User: I have an 80-residue minibinder against a DUF3224 domain-containing protein from Actinomycetota. How does it sit?

Target: MKSPRRLTQALATVCATVLFTTTLASCGDPAEITTLQVDVLLESVAKKLHKIGPSDRSLYGSNHLIGVGTMADEKVDVEMQATVDYIAGSGEINGFITFTFDDGSVIGVRMVNGSAVAKTDTTSARFFSLLSVIDGTDGYIGIQGRGTFTGERIDAIGGAVQSRFVLRVER

Starting design: GKISILELAVKLNKLLQEFKAAKAKAEAGGSPIKQKESKNKLRAKFLESMEKLLKEYKGKGVSEEEQEEAREQVMEKLNE

Predicted starting complex, target first:
């Protein structure tokens, strides 16, 4: 087929070019990008979890989590509505996050291809997802952007999740 | 700096190619539930390895902002 070295070089060049191109685009006449970030402990206030089939390995359900943090030097209420689809504590997560600020303004985001990764002890897990901005209100009308969710649960399924949301947005 | 960002990019790209090859093998056979379990494990291994690399390069002059950009870009390519 093709030499592995040639394919490897092509992929490395593409990856480096993408990172470098992003930097150059920022030097031109770029849109104003603002980073919004919050670290928040999310605690479950409602969950429904169902074992599927003959073993405890397959688990499907939903989880509603809330917490309070600080984003852009303002208090923000964070609410996550998620579904989970696990085999042995790992698998897909999907859902939506709402950020509500003290002045009543709101940003809504959705998960894109979220994942739960069970740790060796099988009770705890880490979480990863891309985020896409859905919409916003008041000063966030017209907001667009993307981001990431990362999280860690040290307790069993349904326990609190120490979470970080990072949004790169424009409006 | 710039050299450290390029090194990180090369290593992340290698992880992506290994993941895509393993995913293709997992999709080539087995039952639907076995394929789903295999893909979950591969994705988990990739995400853990990605985070280890990001942490390693934090001490080598890759800023938090650069790490977040890299995480986002790599995760987008993971989903392709």
């Amino acid at each position: 087929m093709k030499s592995p070295r040639r394919l490897t070089q092509a992929l490395a060049t593409v990856c480096a070019t993408v990172l470098f191109t992003t930097t150059l685009a920022s030097c031109g006449d770029p849109a104003e990008i603002t980073t919004l970030q919050v670290d928040v402990l999310l605690e479950s206030v409602a969950k429904k979890l169902h074992k599927i089939g003959p073993s405890d390995r397959s688990l499907y359900g939903s989880n509603h989590l809330i917490g309070v943090g600080t984003m852009a030097d303002e208090k923000v209420d964070v609410e996550m509505q998620a579904t989970v689809d696990y085999i042995a504590g790992s698998g897909e997560i999907n859902g939506f996050i709402t950020f509500t600020f003290d002045d009543g303004s709101v940003i809504g985001v959705r998960m894109v291809n979220g994942s739960a990764v069970a740790k060796t002890d099988t009770t705890s897990a880490r979480f990863f997802s891309l985020l896409s901005v859905i919409d916003g209100t008041d000063g966030y009308i017209g907001i667009q952007g993307r981001g990431t969710f990362t999280g860690e649960r040290i307790d069993a399924i349904g326990g609190a999740v120490q979470s970080r949301f990072v949004l790169r947005v424009e409006r | 700096g710039k050299i450290s960002i390029l090194e990180l990019a090369v290593k992340l790209n290698k992880l992506l190619q290994e993941f895509k090859a393993a995913k293709a093998k997992a999709e080539a056979g087995g039952s639907p539930i076995k394929q789903k379990e295999s893909k979950n494990k591969l994705r988990a291994k990739f995400l853990e390895s990605m985070e280890k690399l990001l942490k390693e390069y934090k001490g080598k002059g890759v800023s938090e902002e650069e790490q977040e950009e890299a995480r986002e870009q790599v995760m987008e390519k993971l989903n392709e």

Reply: Its second and third helices lie across the target's strands. Binder A44, L47, M50 and M75 cover a hydrophobic patch formed by target V117, F128 and L130. At one end, binder K36 and E37 pair with target D85 and R57; at the other, binder glutamates meet target R146 and R168. All structures and binding changes here are computed, not measured.

User: Does binding survive A44M and E69W intact?

Reply: A44 rests on target V117, and E69 forms a salt bridge with target R168. Predicted binding weakens sharply with these changes. The variant cannot be placed reliably, so crowding by the larger side chains is only a guess.

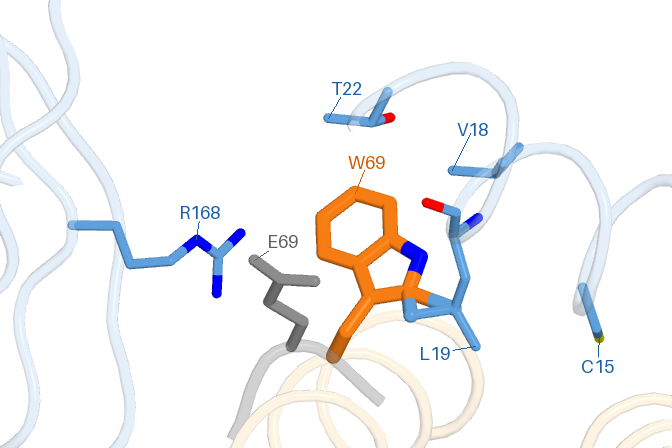
E69W is shown with the old side chain gray, the new one orange, and target residues including L19, T22 and R168 blue. The close-ups each come from a single predicted structure, whose polar contacts are dashed; a bond that most other predictions lack is treated as absent in the text.

User: Following E37W and L47V, how does the binder compare with the reference, the best design so far?

Reply: E37 contacts target R57 and I87, while L47 covers target V117 and F128. The variant is predicted to bind far worse. No dependable pose emerges, though losing a charge pair and shortening a central side chain could both hurt.

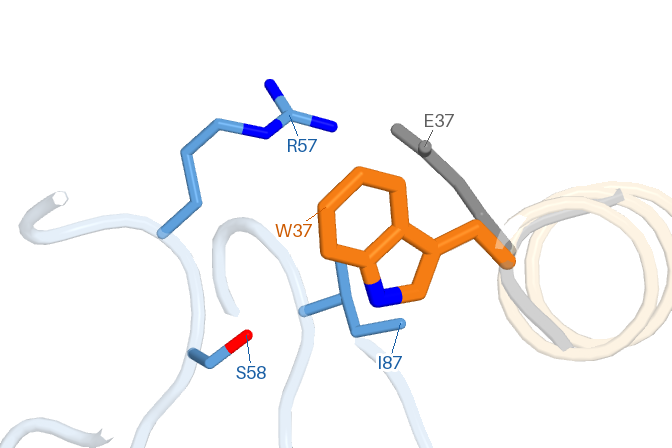
E37W is overlaid on the earlier pose beside target R57, S58 and I87.

User: Are K2W and E76Y a help, a hindrance or neither?

Reply: K2 has no lasting contact; E76 touches target L130 and pairs with R146. Neither, really: predicted binding is similar. In a shifted pose, W2 stays unengaged, while Y76 lies against both target residues and hydrogen-bonds to R146, perhaps replacing the salt bridge. The starting design remains the reference.

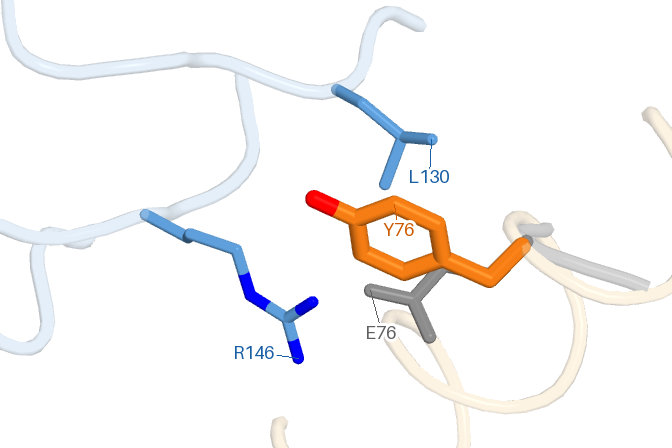
E76Y appears beside target L130 and R146.

User: Does binding withstand E37M and E76Q?

Reply: These glutamates pair with target R57 and R146. Without them, modelled binding falls steeply. M37 and Q76 still touch target I87 and L130, respectively, but both salt bridges vanish, as does binder E68's hydrogen bond to target T148. Those polar losses probably explain it.

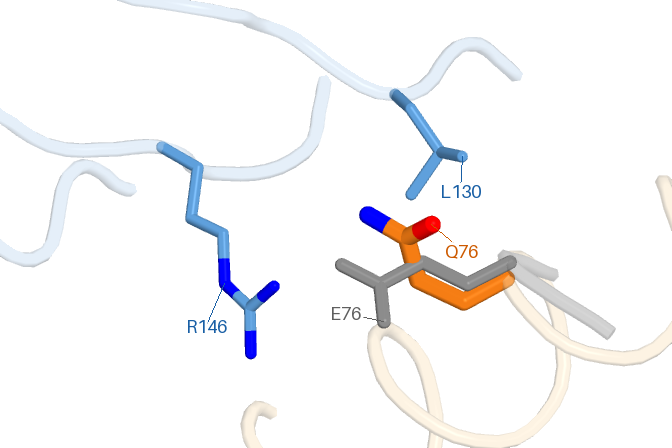
E76Q is drawn with target L130 and R146.

User: How does the variant with L47M and E51F compare?

Reply: Both original residues lean on target F128, and L47 also on V117. It is predicted to bind far worse than the reference. M47 adds target S115 and F51 adds R126, but the binder shifts and its E68 leaves target T148 and V166. Extra central packing may come at the third helix's expense.

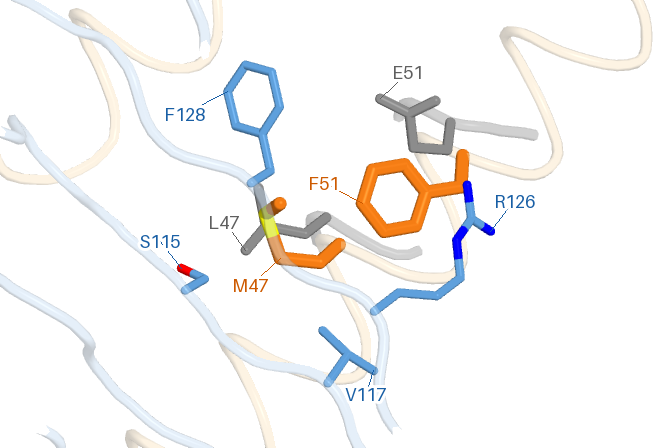
L47M and E51F appear with target S115, V117, R126 and F128.

User: What is your verdict on I33R and N40G?

Reply: Both original residues graze target I87, and N40 also brushes S90 and G91. The pair is a large hindrance in the prediction. The pose moves, and neither replacement holds a contact. Glycine may loosen the helix, and arginine may be unwelcome near target R57.

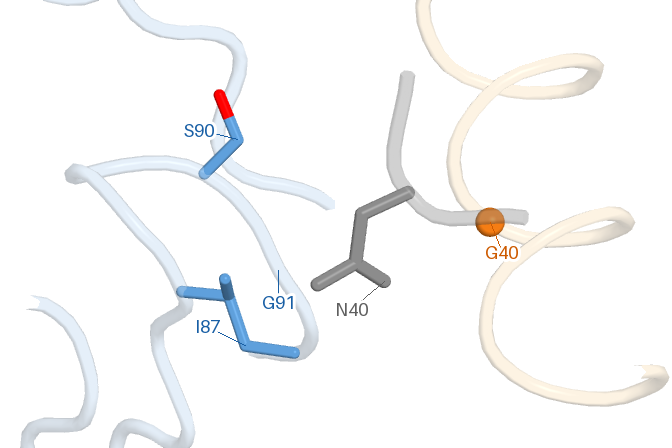
N40G is shown near target I87, S90 and G91.

User: Does binding survive R43K and N79D intact?

Reply: R43 hydrogen-bonds to target S115 and the backbone of N113, a residue binder N79 also touches. Binding is predicted to weaken. Yet in the shifted pose K43 keeps both bonds and D79 adds one to target N113, so the contacts don't explain the decline.

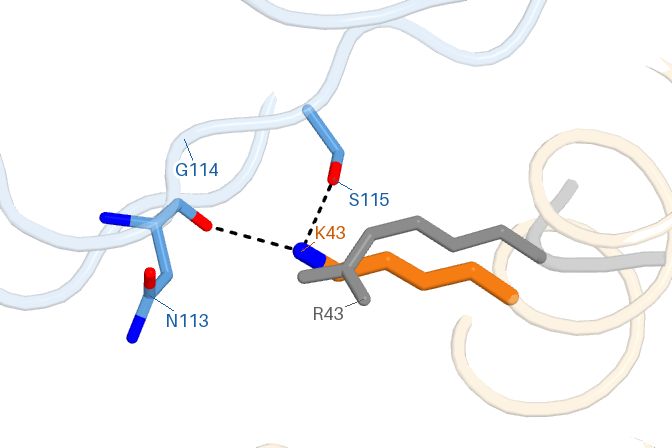
R43K appears beside target N113, G114 and S115.

User: Following E48L and E68N, how does binding compare?

Reply: E48 lies against target V117; E68 hydrogen-bonds to target T148 and touches V166. This variant is predicted to bind far better and becomes the reference. The pose adjusts, with L48 reaching target V117 and R126, and N68 keeping only target V166. Leucine plausibly suits valine and arginine's hydrocarbon stem, and removing charge beside hydrophobic residues may help at both positions. Neither change can be credited alone.

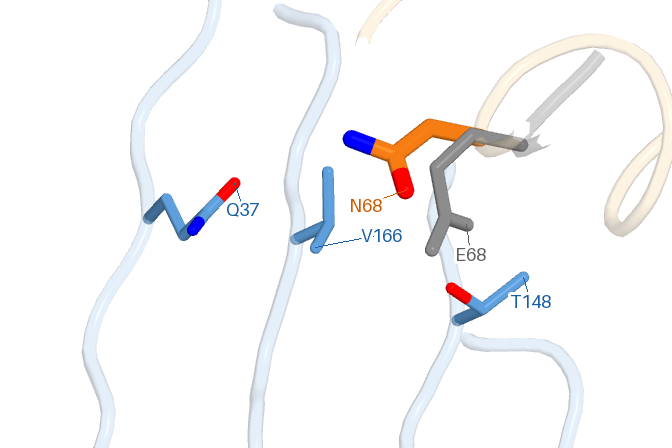
E68N is drawn with target Q37, T148 and V166.

User: On that reference, do A9P and K36R help or hinder?

Reply: A9 has no stable contact, while K36 pairs with target D85 and rests on I87. They greatly hinder predicted binding. The binder sits differently, with R36 retaining the salt bridge but losing the packing. Proline may also distort the first helix.

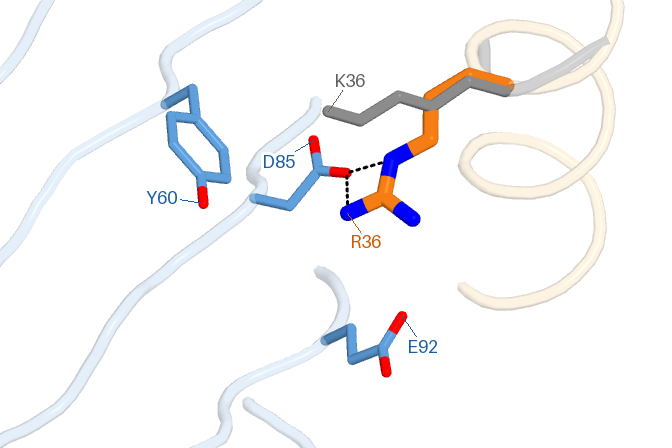
K36R appears near target Y60, D85 and E92, with the old binder overlaid on the new pose.

User: Does binding hold up under A9R and N13H?

Reply: Neither original residue steadily touches the target. Even so, predicted binding weakens. The replacements make no lasting contact either, but the pose shifts, binder N68 leaves target V166, and binder E69 loses its salt bridge to target R168. The effect seems indirect.

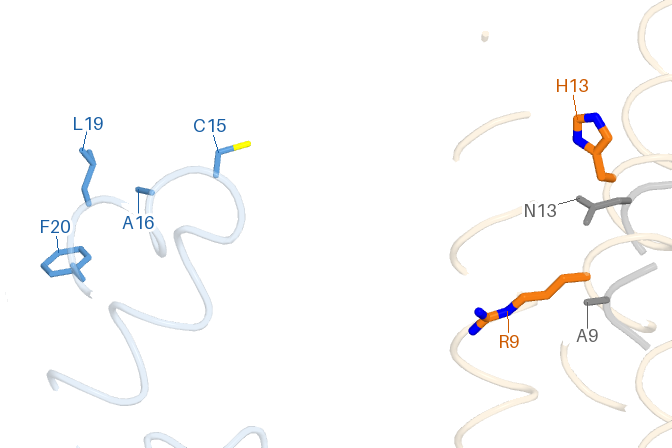
A9R and N13H are shown with target C15, A16, L19 and F20.

User: How do L47I and M75L compare with the reference?

Reply: Here L47 touches target F128, and M75 spans target F128, S129 and L130. The variant is expected to bind far worse. I47 adds target V117, while L75 keeps only L130 of that stretch and bonds through its backbone to target N113. Reshaping two central residues together may spoil the fit, particularly as isoleucine branches close to the helix backbone.

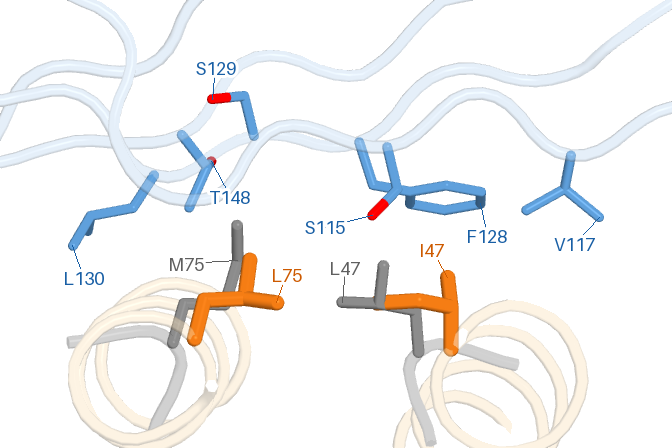
L47I and M75L appear with target V117, F128, S129 and L130.

User: And your verdict on L47F with E69K?

Reply: L47 sits on target F128, and E69 pairs with target R168. Neither help nor hindrance is predicted, so the reference stays. F47 contacts target S115 and F128; K69 bonds to target S26's backbone but approaches the like-charged R168. New first-helix contacts with target T21 and L24 may offset that repulsion.

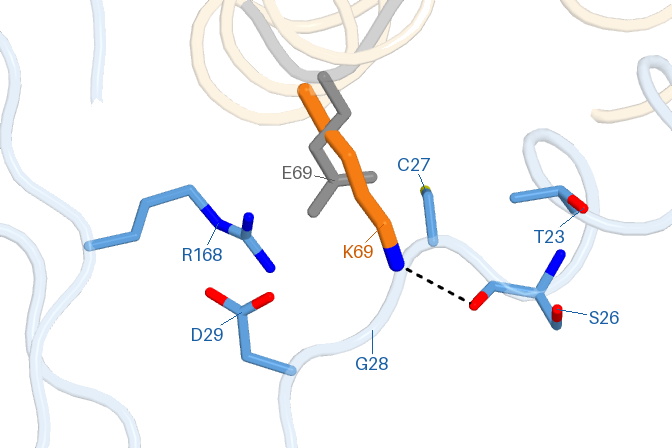
E69K is drawn near target S26, D29 and R168.

User: Does binding survive I33Y and M75L intact?

Reply: I33 rests on target I87, and M75 covers target F128 through L130. Predicted binding survives and improves, making this the reference. Y33 keeps target I87 and adds hydrogen bonds to S55 and R57. L75 touches target S129 and L130 and makes a backbone bond to N113, which binder R43 releases. Tyrosine's ring and hydroxyl plausibly suit this mixed hydrophobic and polar edge, though its contribution isn't isolated.

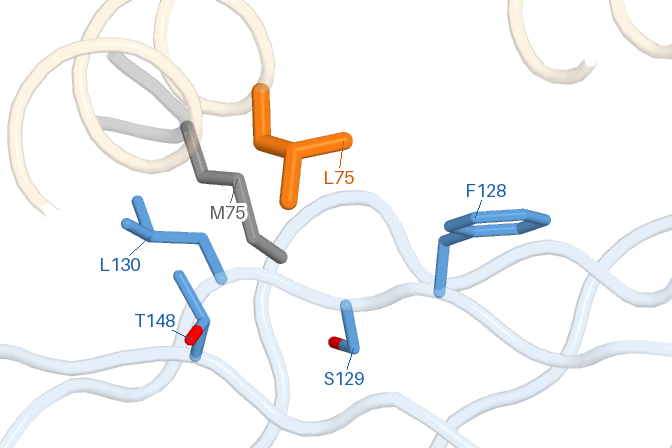
M75L appears with target F128, S129, L130 and T148.

User: Following L12Y and E66I, how does the binder compare?

Reply: Neither L12 nor E66 holds a target contact. The variant binds far worse than the reference in the prediction. Y12 stays free, while I66 finds target F20. That may draw the binder out of position, since its L47, L48 and E69 lose interactions with target V117, R126 and R168, respectively.

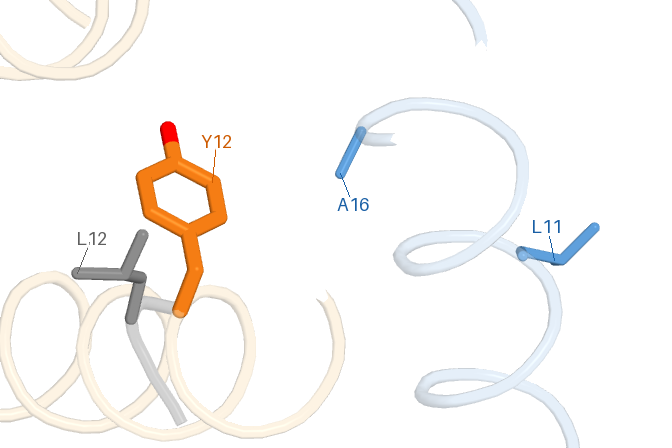
L12Y is shown with target L11 and A16.

User: Are R43D and A70W a help, a hindrance or neither?

Reply: R43 now only skims target G91, E92 and S115, and A70 has no regular partner. A major hindrance is predicted. D43 just brushes target S115, W70 finds no steady contact, and binder R71 and E72 lose some packing. Aspartate may be repelled by target E92, and it also supports helices poorly.

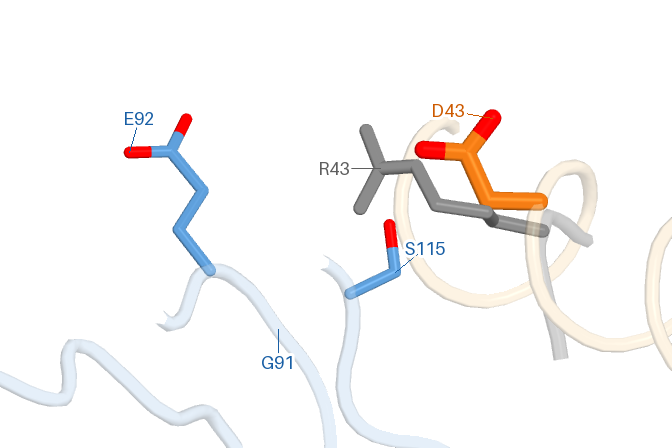
R43D appears beside target G91, E92 and S115.

User: Does binding survive Y33A and E37K?

Reply: Both original residues engage target R57 and I87, and Y33 also bonds to target S55. Computed binding drops heavily. A33 loses its contacts, and K37 puts a positive charge beside target R57 as the pose shifts. Lost hydrogen bonds and repulsion probably combine.

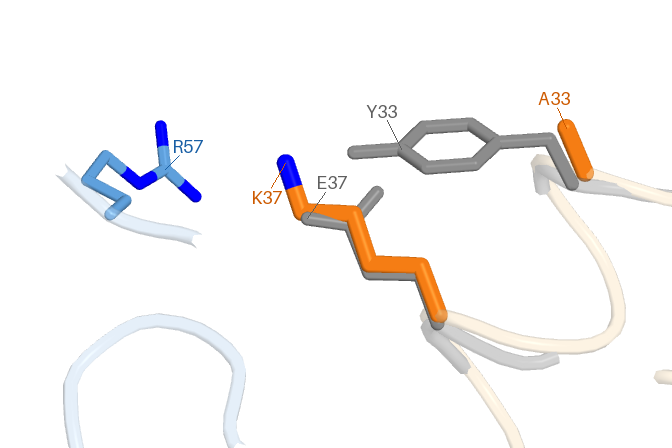
Y33A and E37K appear near target R57, with the old binder overlaid on the new pose.

User: With L47F and E51K, how does binding compare?

Reply: L47 covers target V117 and F128, and E51 also touches F128. Predicted binding is far worse than the reference's, and the pose is too uncertain to read. Since L47F is tolerated alongside E69K, suspicion falls on K51 or the combination, although the reference differs too.

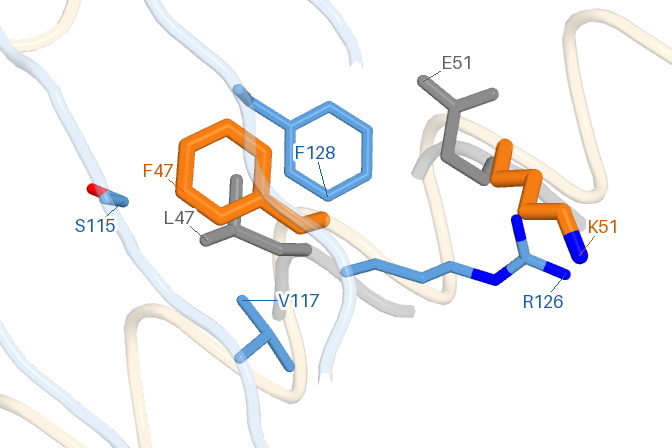
L47F and E51K are drawn with target S115, V117, R126 and F128.

User: What is your verdict on Y33M and R43E?

Reply: Y33 bonds to target S55 and R57 and rests on I87; R43 lightly touches target G91, E92 and S115. A hindrance, by prediction. E43 hydrogen-bonds to target S115, but M33 merely grazes I87. Losing tyrosine's bonds and placing an acid near target E92 may both contribute.

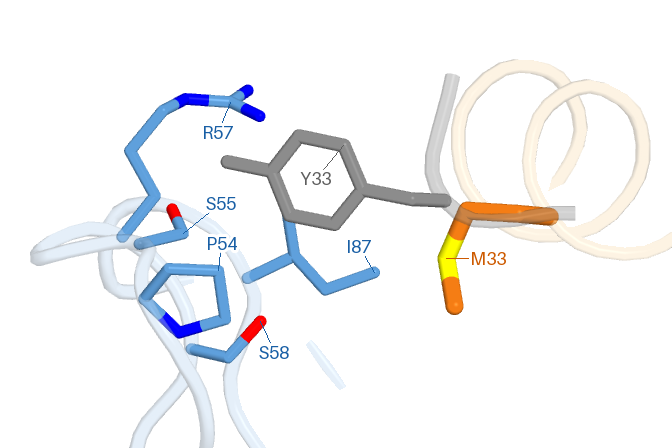
Y33M is shown with target S55, R57 and I87.

User: Which design comes out best?

Reply: The one carrying I33Y, E48L, E68N and M75L. It is predicted to bind far better than the start, with a confidently modelled interface.

Final design: GKISILELAVKLNKLLQEFKAAKAKAEAGGSPYKQKESKNKLRAKFLLSMEKLLKEYKGKGVSEEEQNEAREQVLEKLNE

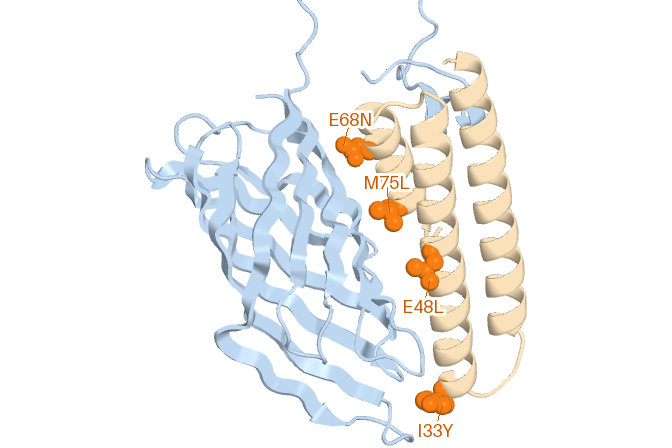
The final complex shows the target in pale blue and the binder in pale orange, with side chains that differ from the start as orange spheres.

User: What does this target want from a binder?

Reply: The predictions favor a hydrophobic centre flanked by matched charges, though paired changes leave individual preferences tentative. In the centre, binder A44, L47, L48, M50 and L75 cover target V117, F128 and L130, with neutral binder N68 against target V166.

At one end, they favor tyrosine at binder position 33 for packing and hydrogen bonding, lysine at 36 for target D85, and glutamate at 37 for target R57. At the other, binder glutamates 64, 69, 72 and 76 meet target R164, R168 and R146, with some latitude at 69 and 76. Every variant replacing binder R43 or E51 fares worse in the predictions.

They argue against removing several salt bridges together, putting positive charge near target R57 or acid near target E92, and introducing proline or glycine into the helices. New contacts are also best avoided when they cost the binder its existing hold on the target's strands.